# Designing a helical minibinder for a Micrococcales cupin

The target is an (S)-ureidoglycine aminohydrolase cupin domain-containing protein from Micrococcales.

Target sequence: MSAGGESAADEAAAVTGAGGVTGMQPGSVVHARGASLSHEPVEGWQKVSGEPTTAAHELGAFAGTEFGLWEMSAGSMLDVEADEVFLVIGGTATVEFLEPELPSIDLEPGSIVRLGEGMRTRWTVTGAPLRKLYVVEGGE

Its binding site is mostly strands and loops. Acidic residues abound, including E40, E43, E58, E66, D79, E99 and E117. Among them lie the basic R120 and a nonpolar patch formed by W45, on a helix, and V80, on a strand.

The binder has 63 residues and meets this site with two helices.

Starting sequence: QKKKKSREELKKELKKLFEEMWRIYREMEKNPDSGESSAELRKEFYRLQQEFLEIRREIRKMQ

Backbone model:
């Protein structure tokens, strides 16, 4: 982990700050499980229970999409979703769909989920942290 | 966008948008399928939602 941990940190720094170029370039790699993410408390309007924190780190853009890593600590929060696909890298959680009302889903590593823009959800993380790779429509 | 806003200013806008979306949503629940006023409420709701998501994306880029 020592070499991998430093490599992951270096890769993240290079992607986000390398001389005015942002985002992963062709040929680069990020090791998603080991990447360090900076958490902040969820906003007051999001908090349902516990003291959850989240982190989001954009890794890059490709073919009209943006992709990156997102993580949530133990607790429950409300969210409004983007049009999105994500893959769970680690952790466990339940997502309840409040609008539209749909059956809740349980997440585990390897889960692939499709979210529609504007879905209102409640996330409850029980096997913290829940980390996902997300892909969303690019900016503009 | 004309002038750059701070991350904290964007967070305040996001909270305000969430609260307004919630207010409109509750109004739509009280008056489902009420014709033109319902259509206008849905239109305003979706406009706010799009702005909300755009601002949240911007905030995440300011890491």
């Amino acid at each position: 982990m020592s070499a991998g941990g430093e490599s992951a940190a270096d890769e993240a720094a290079a992607v986000t700050g390398a001389g005015g170029v942002t985002g992963m370039q062709p040929g680069s790699v990020v090791h998603a499980r080991g990447a360090s993410l900076s958490h902040e408390p969820v906003e007051g309007w999001q908090k349902v229970s516990g003291e959850p924190t989240t982190a989001a780190h954009e890794l890059g853009a490709f073919a009209g999409t943006e992709f990156g890593l997102w993580e949530m600590s133990a607790g429950s929060m409300l969210d409004v979703e983007a049009d999105e696909v994500f893959l769970v890298i680690g952790g466990t959680a339940t997502v309840e769909f409040l609008e539209p009302e749909l059956p809740s889903i349980d997440l585990e590593p390897g889960s692939i989920v499709r979210l529609g823009e504007g879905m209102r959800t409640r996330w409850t993380v029980t096997g913290a942290p829940l980390r996902k790779l997300y892909v969303v429509e690019g900016g503009e | 966008q004309k002038k750059k806003k701070s991350r904290e200013e964007l967070k305040k806008e996001l909270k305000k948008l969430f609260e307004e979306m919630w207010r409109i949503y509750r109004e739509m629940e009280k008056n489902p399928d009420s014709g033109e006023s319902s259509a206008e409420l849905r239109k305003e709701f979706y406009r706010l939602q799009q702005e909300f998501l755009e601002i949240r994306r911007e905030i995440r880029k300011m890491q």

All structures and effects described here are computed, with each outcome reflecting how a predicted interface is rated rather than any measurement. Every trial makes one or more swaps in the binder and is compared with the baseline, the best design up to that point.

## The acidic residues facing both helices

Trial 1 swaps Y25→K in helix 1, and predicted binding is improved. The tyrosine lies against target E99 and hydrogen-bonds to it, whereas the lysine forms a salt bridge. A full positive charge probably suits this carboxylate better than a neutral hydroxyl does. K25 enters the baseline.

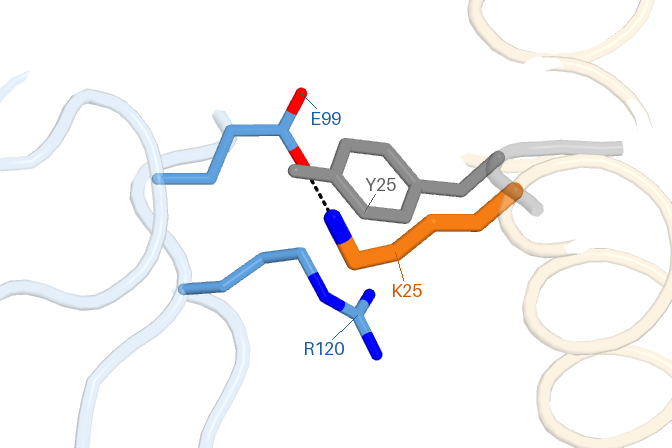
Y25→K beside target E99 and R120, with the old side chain gray, the new one orange and target residues blue, as in all the close-ups. The close-ups each come from a single predicted structure, whose polar contacts are dashed; the text counts only contacts that most of the models share.

Trial 2 combines R7→N in helix 1 with L53→D and R60→E in helix 2, and is far less likely to bind, by the model. In the baseline, R7 pairs with target E40, L53 rests on target V80 and E117, and R60 lies against target A56. The variant cannot be placed reliably. Trading positive and nonpolar groups for neutral and acidic ones plausibly suits an acidic surface poorly, but the blame cannot be divided.

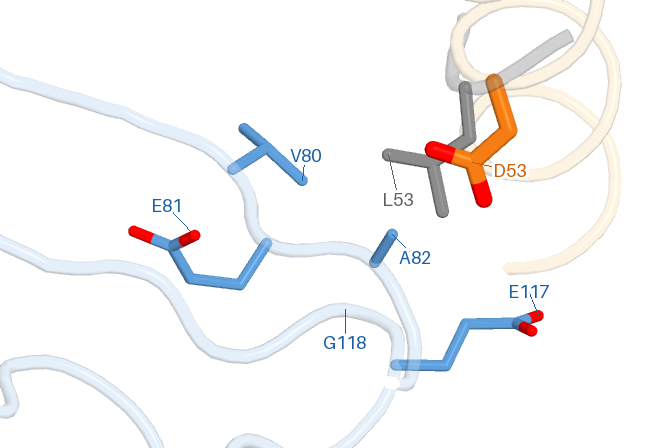
L53→D near target V80, A82 and E117, with the variant laid onto the earlier design's pose.

Trial 3, with R7→I in helix 1 and Y46→H in helix 2, underperforms in silico. Isoleucine cannot reproduce the salt bridge from R7 to target E40, while Y46 only grazes target E117 to begin with. That makes position 7 the likelier cause, although the variant's placement is too uncertain to show new contacts.

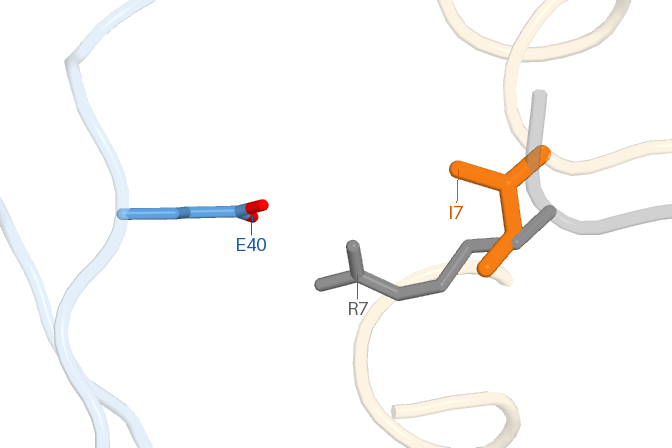
R7→I beside target E40.

In trial 4, E54→H and K61→R in helix 2 leave predicted binding essentially unchanged. Position 54 makes no lasting contact in either form. R61 keeps the lysine's salt bridge to target E66 and also reaches target E58, while binder F18 picks up contact with target V80. Added contacts need not mean a better design, and the swaps are dropped.

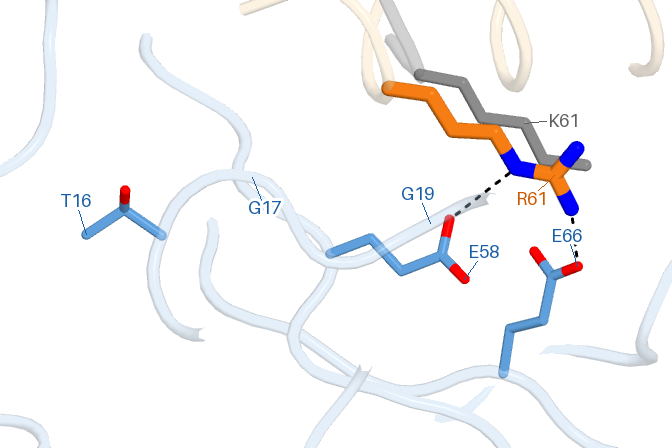
K61→R with target E58 and E66.

Trial 5 makes R56→A and R60→F in helix 2, a pair expected to hurt badly. R56 forms a salt bridge with target D79 and a hydrogen bond to the backbone of target V80, and an alanine side chain can do neither. R60, which lies against target A56, also loses its charge. No dependable pose emerges, so the loss of these polar interactions is only a likely explanation.

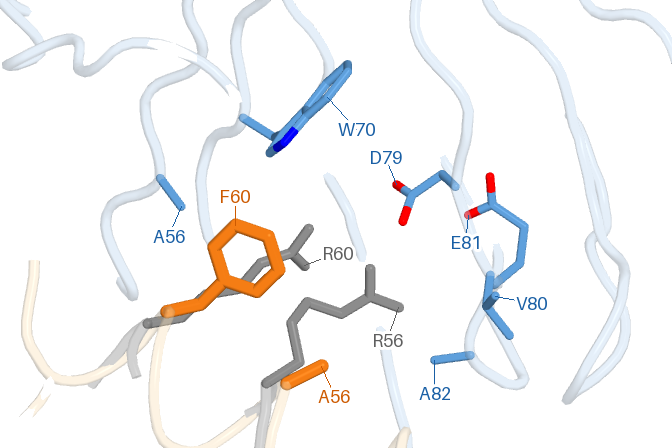
R56→A and R60→F near target A56, D79 and V80.

## Helix 1, from target R120 to E40

Trial 6 introduces F18→Y and W22→E in helix 1, and strongly outperforms the baseline in silico. F18 rests on target W45, and Y18 covers both W45 and target V80. W22 has no persistent partner in this baseline, whereas E22 forms a salt bridge with target R120. Binder K25 now sits near R120 too, and the glutamate may soften that meeting of positive charges. Neither swap is tested alone, so they share the credit and both are carried forward.

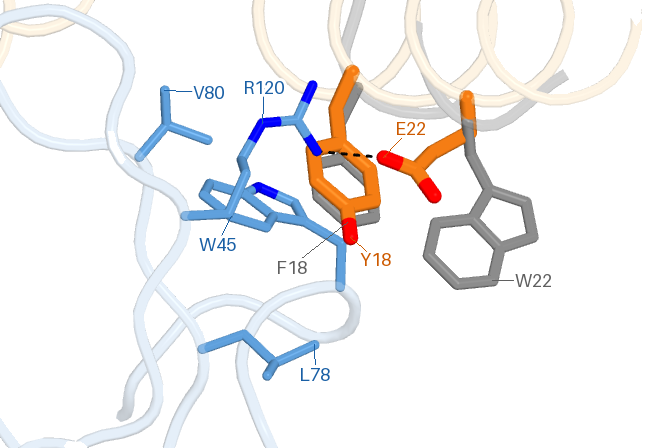
F18→Y and W22→E with target W45, L78, V80 and R120.

With K25→V in helix 1, trial 7 sharply reduces predicted binding. Valine only brushes target R120 and gives up the lysine's packing and salt bridge with target E99. Farther away, binder R57 loses its bridge to target E66. Pairing with E99 appears to be worth much more than relieving the repulsion from R120, consistent with lysine also beating tyrosine here.

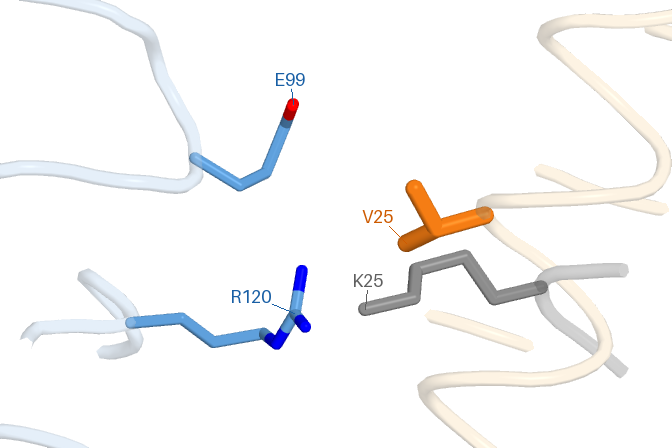
K25→V beside target E99 and R120.

Trial 8 pairs R7→E with K11→R, early in helix 1, and is expected to hurt. E7 puts a negative charge beside target E40, where there was a salt bridge. K11 bridges target E40 and E43, but R11 keeps only E43, and binder K15 slips off target W45. Depriving E40 of its positive partners is a plausible cause.

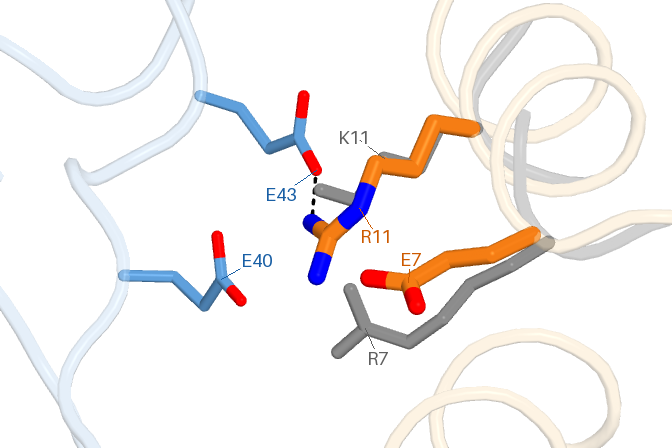
R7→E and K11→R facing target E40 and E43.

## The binder's N-terminus and the patch at target W45

Trial 9 swaps Q1→N in the N-terminal loop, with no real change in predicted binding. Neither amide holds a contact with the target, so shortening the side chain has little to disturb. Q1 stays.

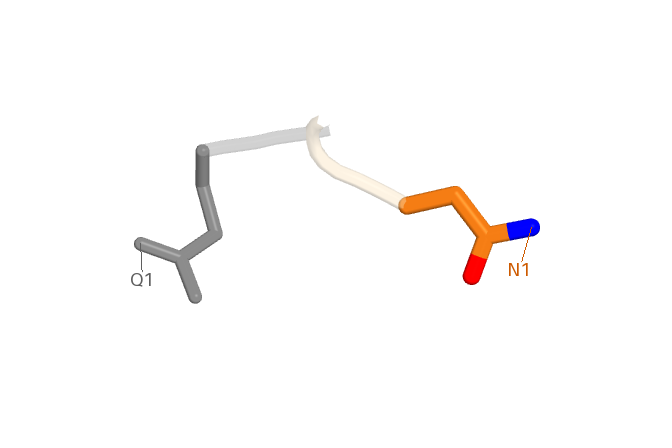
Q1→N, with the old binder laid onto the new pose and no target residue close enough to draw.

After L14→Q in helix 1, trial 10 is about as likely to bind as the baseline, by the model. Both side chains merely skim target W45, which may be why a polar group is tolerated. Binder L53 also loses contact with target V80, at no evident cost. The baseline keeps L14.

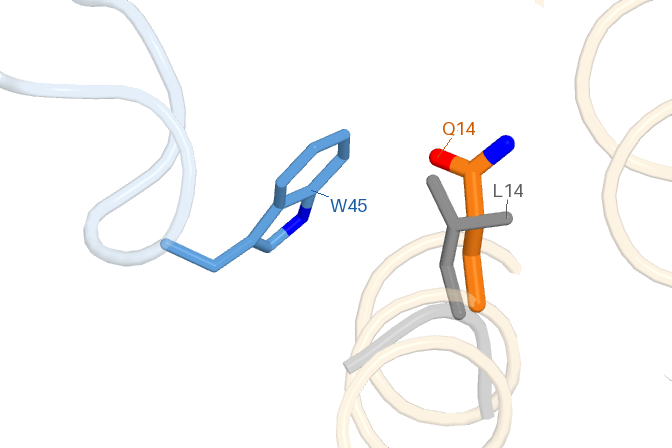
L14→Q next to target W45.

Trial 11 makes Y18→L in helix 1 with F52→W and R60→M in helix 2, and underperforms severely in silico. Y18 and F52 together cover target W45 and V80, while R60 lies against target A56 and Y134. The variant has no trustworthy pose. Shrinking one aromatic residue and enlarging the other may spoil their fit, though the lost charge at position 60 could also matter.

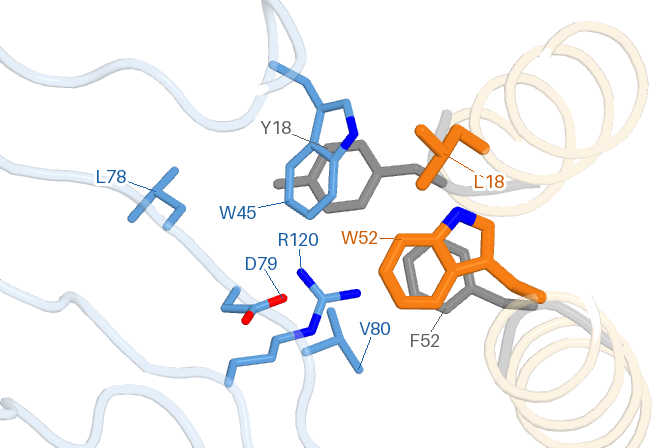
Y18→L and F52→W around target W45 and V80.

## Around target E117 and G118

For trial 12, Q50→R in helix 2, predicted binding is effectively the same. The glutamine hydrogen-bonds to target E117, but the arginine finds no stable partner. That bond seems dispensable, and a positive charge near an acid does not guarantee a salt bridge. The swap is not kept.

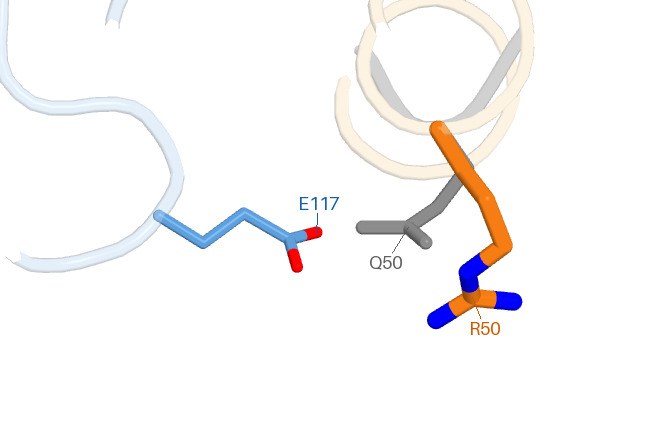
Q50→R near target E117.

Trial 13 brings together L53→I, R57→I and R60→M in helix 2, and is less likely to bind, by the model. I53 retains target A82 and E117 but loses V80. R57's salt bridge to target E66 and contact with G139 give way to glancing contacts with E66, A82 and V136. M60 still lies against target A56 and Y134. Since losing the V80 contact is harmless in trial 10, removing positive charge is the more persuasive, though unisolated, cause.

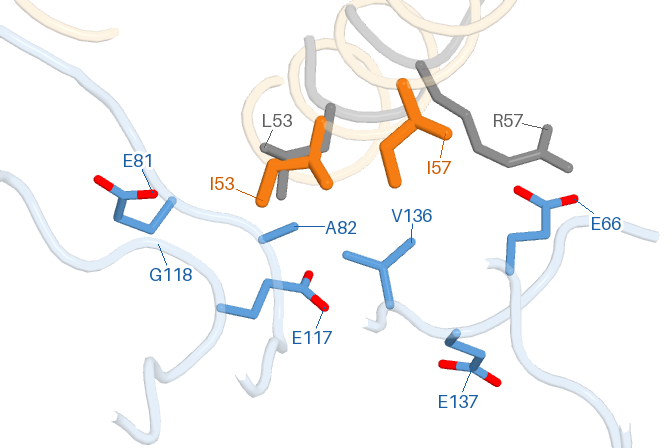
L53→I and R57→I among target E66, A82, E117 and V136.

In trial 14, M21→D in helix 1 and Q49→K in helix 2 are expected to hurt greatly. M21 lightly touches target R120, and Q49 sits against target G118. The variant cannot be positioned with confidence, and these modest contacts do not explain so large an effect.

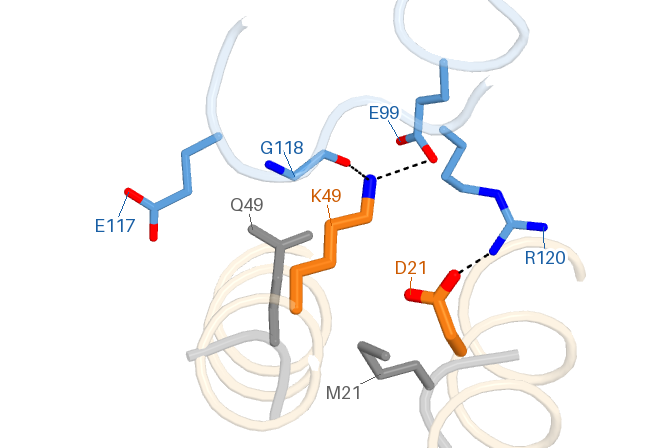
M21→D and Q49→K near target E99, G118 and R120.

## The ends of the interface and target E66 and D79

Trial 15 combines R7→E and E22→D in helix 1 with Q63→E in the C-terminal loop, and predicted binding is reduced. D22 still bridges target R120, but E7 loses target E40, and E63 loses the hydrogen bond to the backbone of target S38. The binder shifts, bringing Y18 against target L78 and R120, with a hydrogen bond to the latter. Meanwhile binder L53, R57 and R60 lose target V80, E66 and A56, respectively. The gains at Y18 apparently fail to offset these scattered losses.

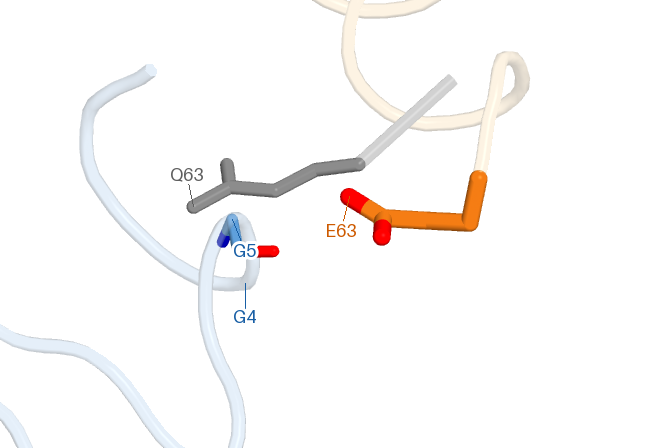
Q63→E near target G4 and G5, with the old binder laid onto the new pose.

Trial 16 swaps R57→H in helix 2 and performs on a par with the baseline in silico. A hydrogen bond to target E66 replaces the salt bridge, and contact with target G139 disappears. A polar partner for E66 may be enough at this position. R57 is retained.

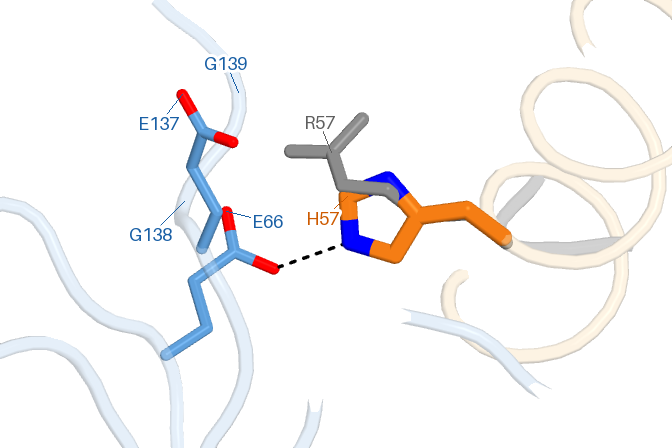
R57→H beside target E66 and G139.

Trial 17, M21→R in helix 1 with R57→I in helix 2, is much less likely to bind, by the model. Isoleucine offers target E66 neither charge nor a hydrogen bond, and arginine at position 21 could repel target R120, which the methionine grazes. Without a reliable pose, both remain conjectures. Aspartate at 21 also accompanies a large drop, so charge repulsion is not a general explanation for that position.

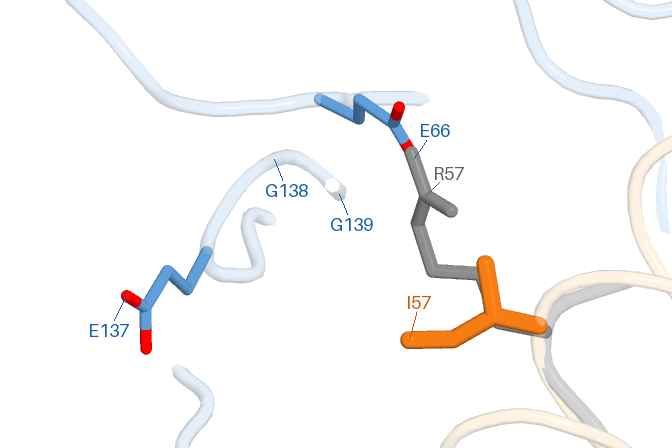
R57→I near target E66 and G139, with the variant laid onto the earlier design's pose.

In trial 18, R7→H in helix 1 is expected to hurt. Histidine hydrogen-bonds to target E40 in place of the arginine's salt bridge. This single swap suggests that position 7, unlike 57, needs a full positive charge or a longer reach, which fits the poor showing of every other variant there.

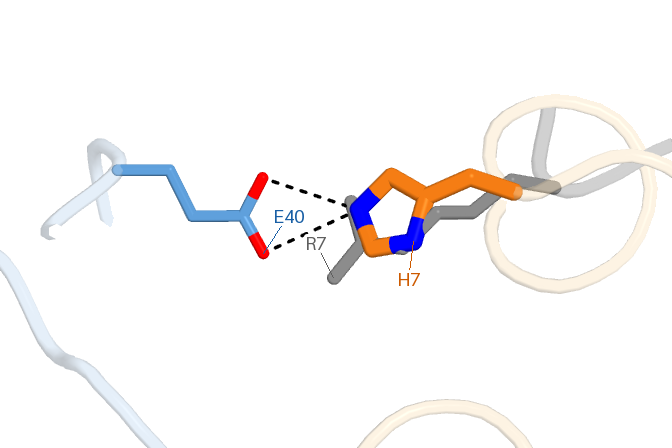
R7→H facing target E40.

Trial 19 makes K5→M in the N-terminal loop with Q50→R and R56→K in helix 2, and predicted binding is improved. Position 5 stays clear of the target, and R50 only skims target E117, giving up the glutamine's hydrogen bond. K56 preserves both the bridge to target D79 and the bond to the V80 backbone. The gains appear at unedited binder R60, which now bridges target E58 and E66 and hydrogen-bonds to target Y134. Q50→R alone is neutral in trial 12, and no single swap can be credited here. All three are kept.

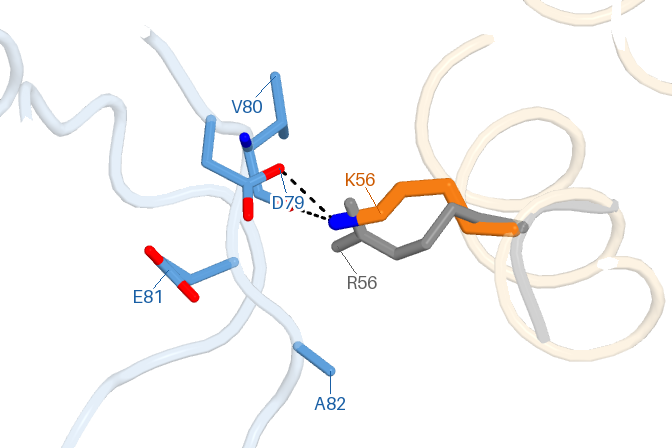
R56→K beside target D79 and V80.

## What this target wants

The best design overall comes from trial 19 and carries K5→M, F18→Y, W22→E, Y25→K, Q50→R and R56→K. It far outperforms the starting design in silico, and its interface is predicted with confidence.

Final sequence: QKKKMSREELKKELKKLYEEMERIKREMEKNPDSGESSAELRKEFYRLQREFLEIKREIRKMQ

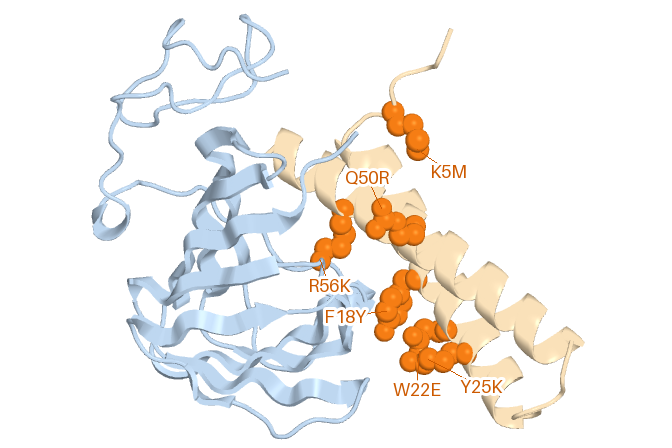
The final complex, with the target pale blue, the binder pale orange and side chains that differ from the start shown as orange spheres.

The predictions favor an aromatic center surrounded by matched charges. Binder Y18 and F52 cover target W45 and V80, with L53 alongside. On helix 1, the clearest preferences are arginine at 7 for target E40 and lysine at 25 for target E99. Binder K11 pairs with target E40 and E43, and glutamate at 22 answers target R120.

On helix 2, the favored designs have lysine or arginine at 56 for target D79 and the V80 backbone, and arginine or histidine at 57 for target E66. Basic residues at 60 and 61 engage target E58 and E66. Binder positions 1, 14, 50 and 54 tolerate the swaps tried.

The predictions argue against replacing R7 or making position 25 nonpolar. On the weaker evidence of combined swaps, they also disfavor nonpolar residues at 56, 57 or 60, acids at 53 or 60, a charge at 21 or 49, and resizing the aromatic pair.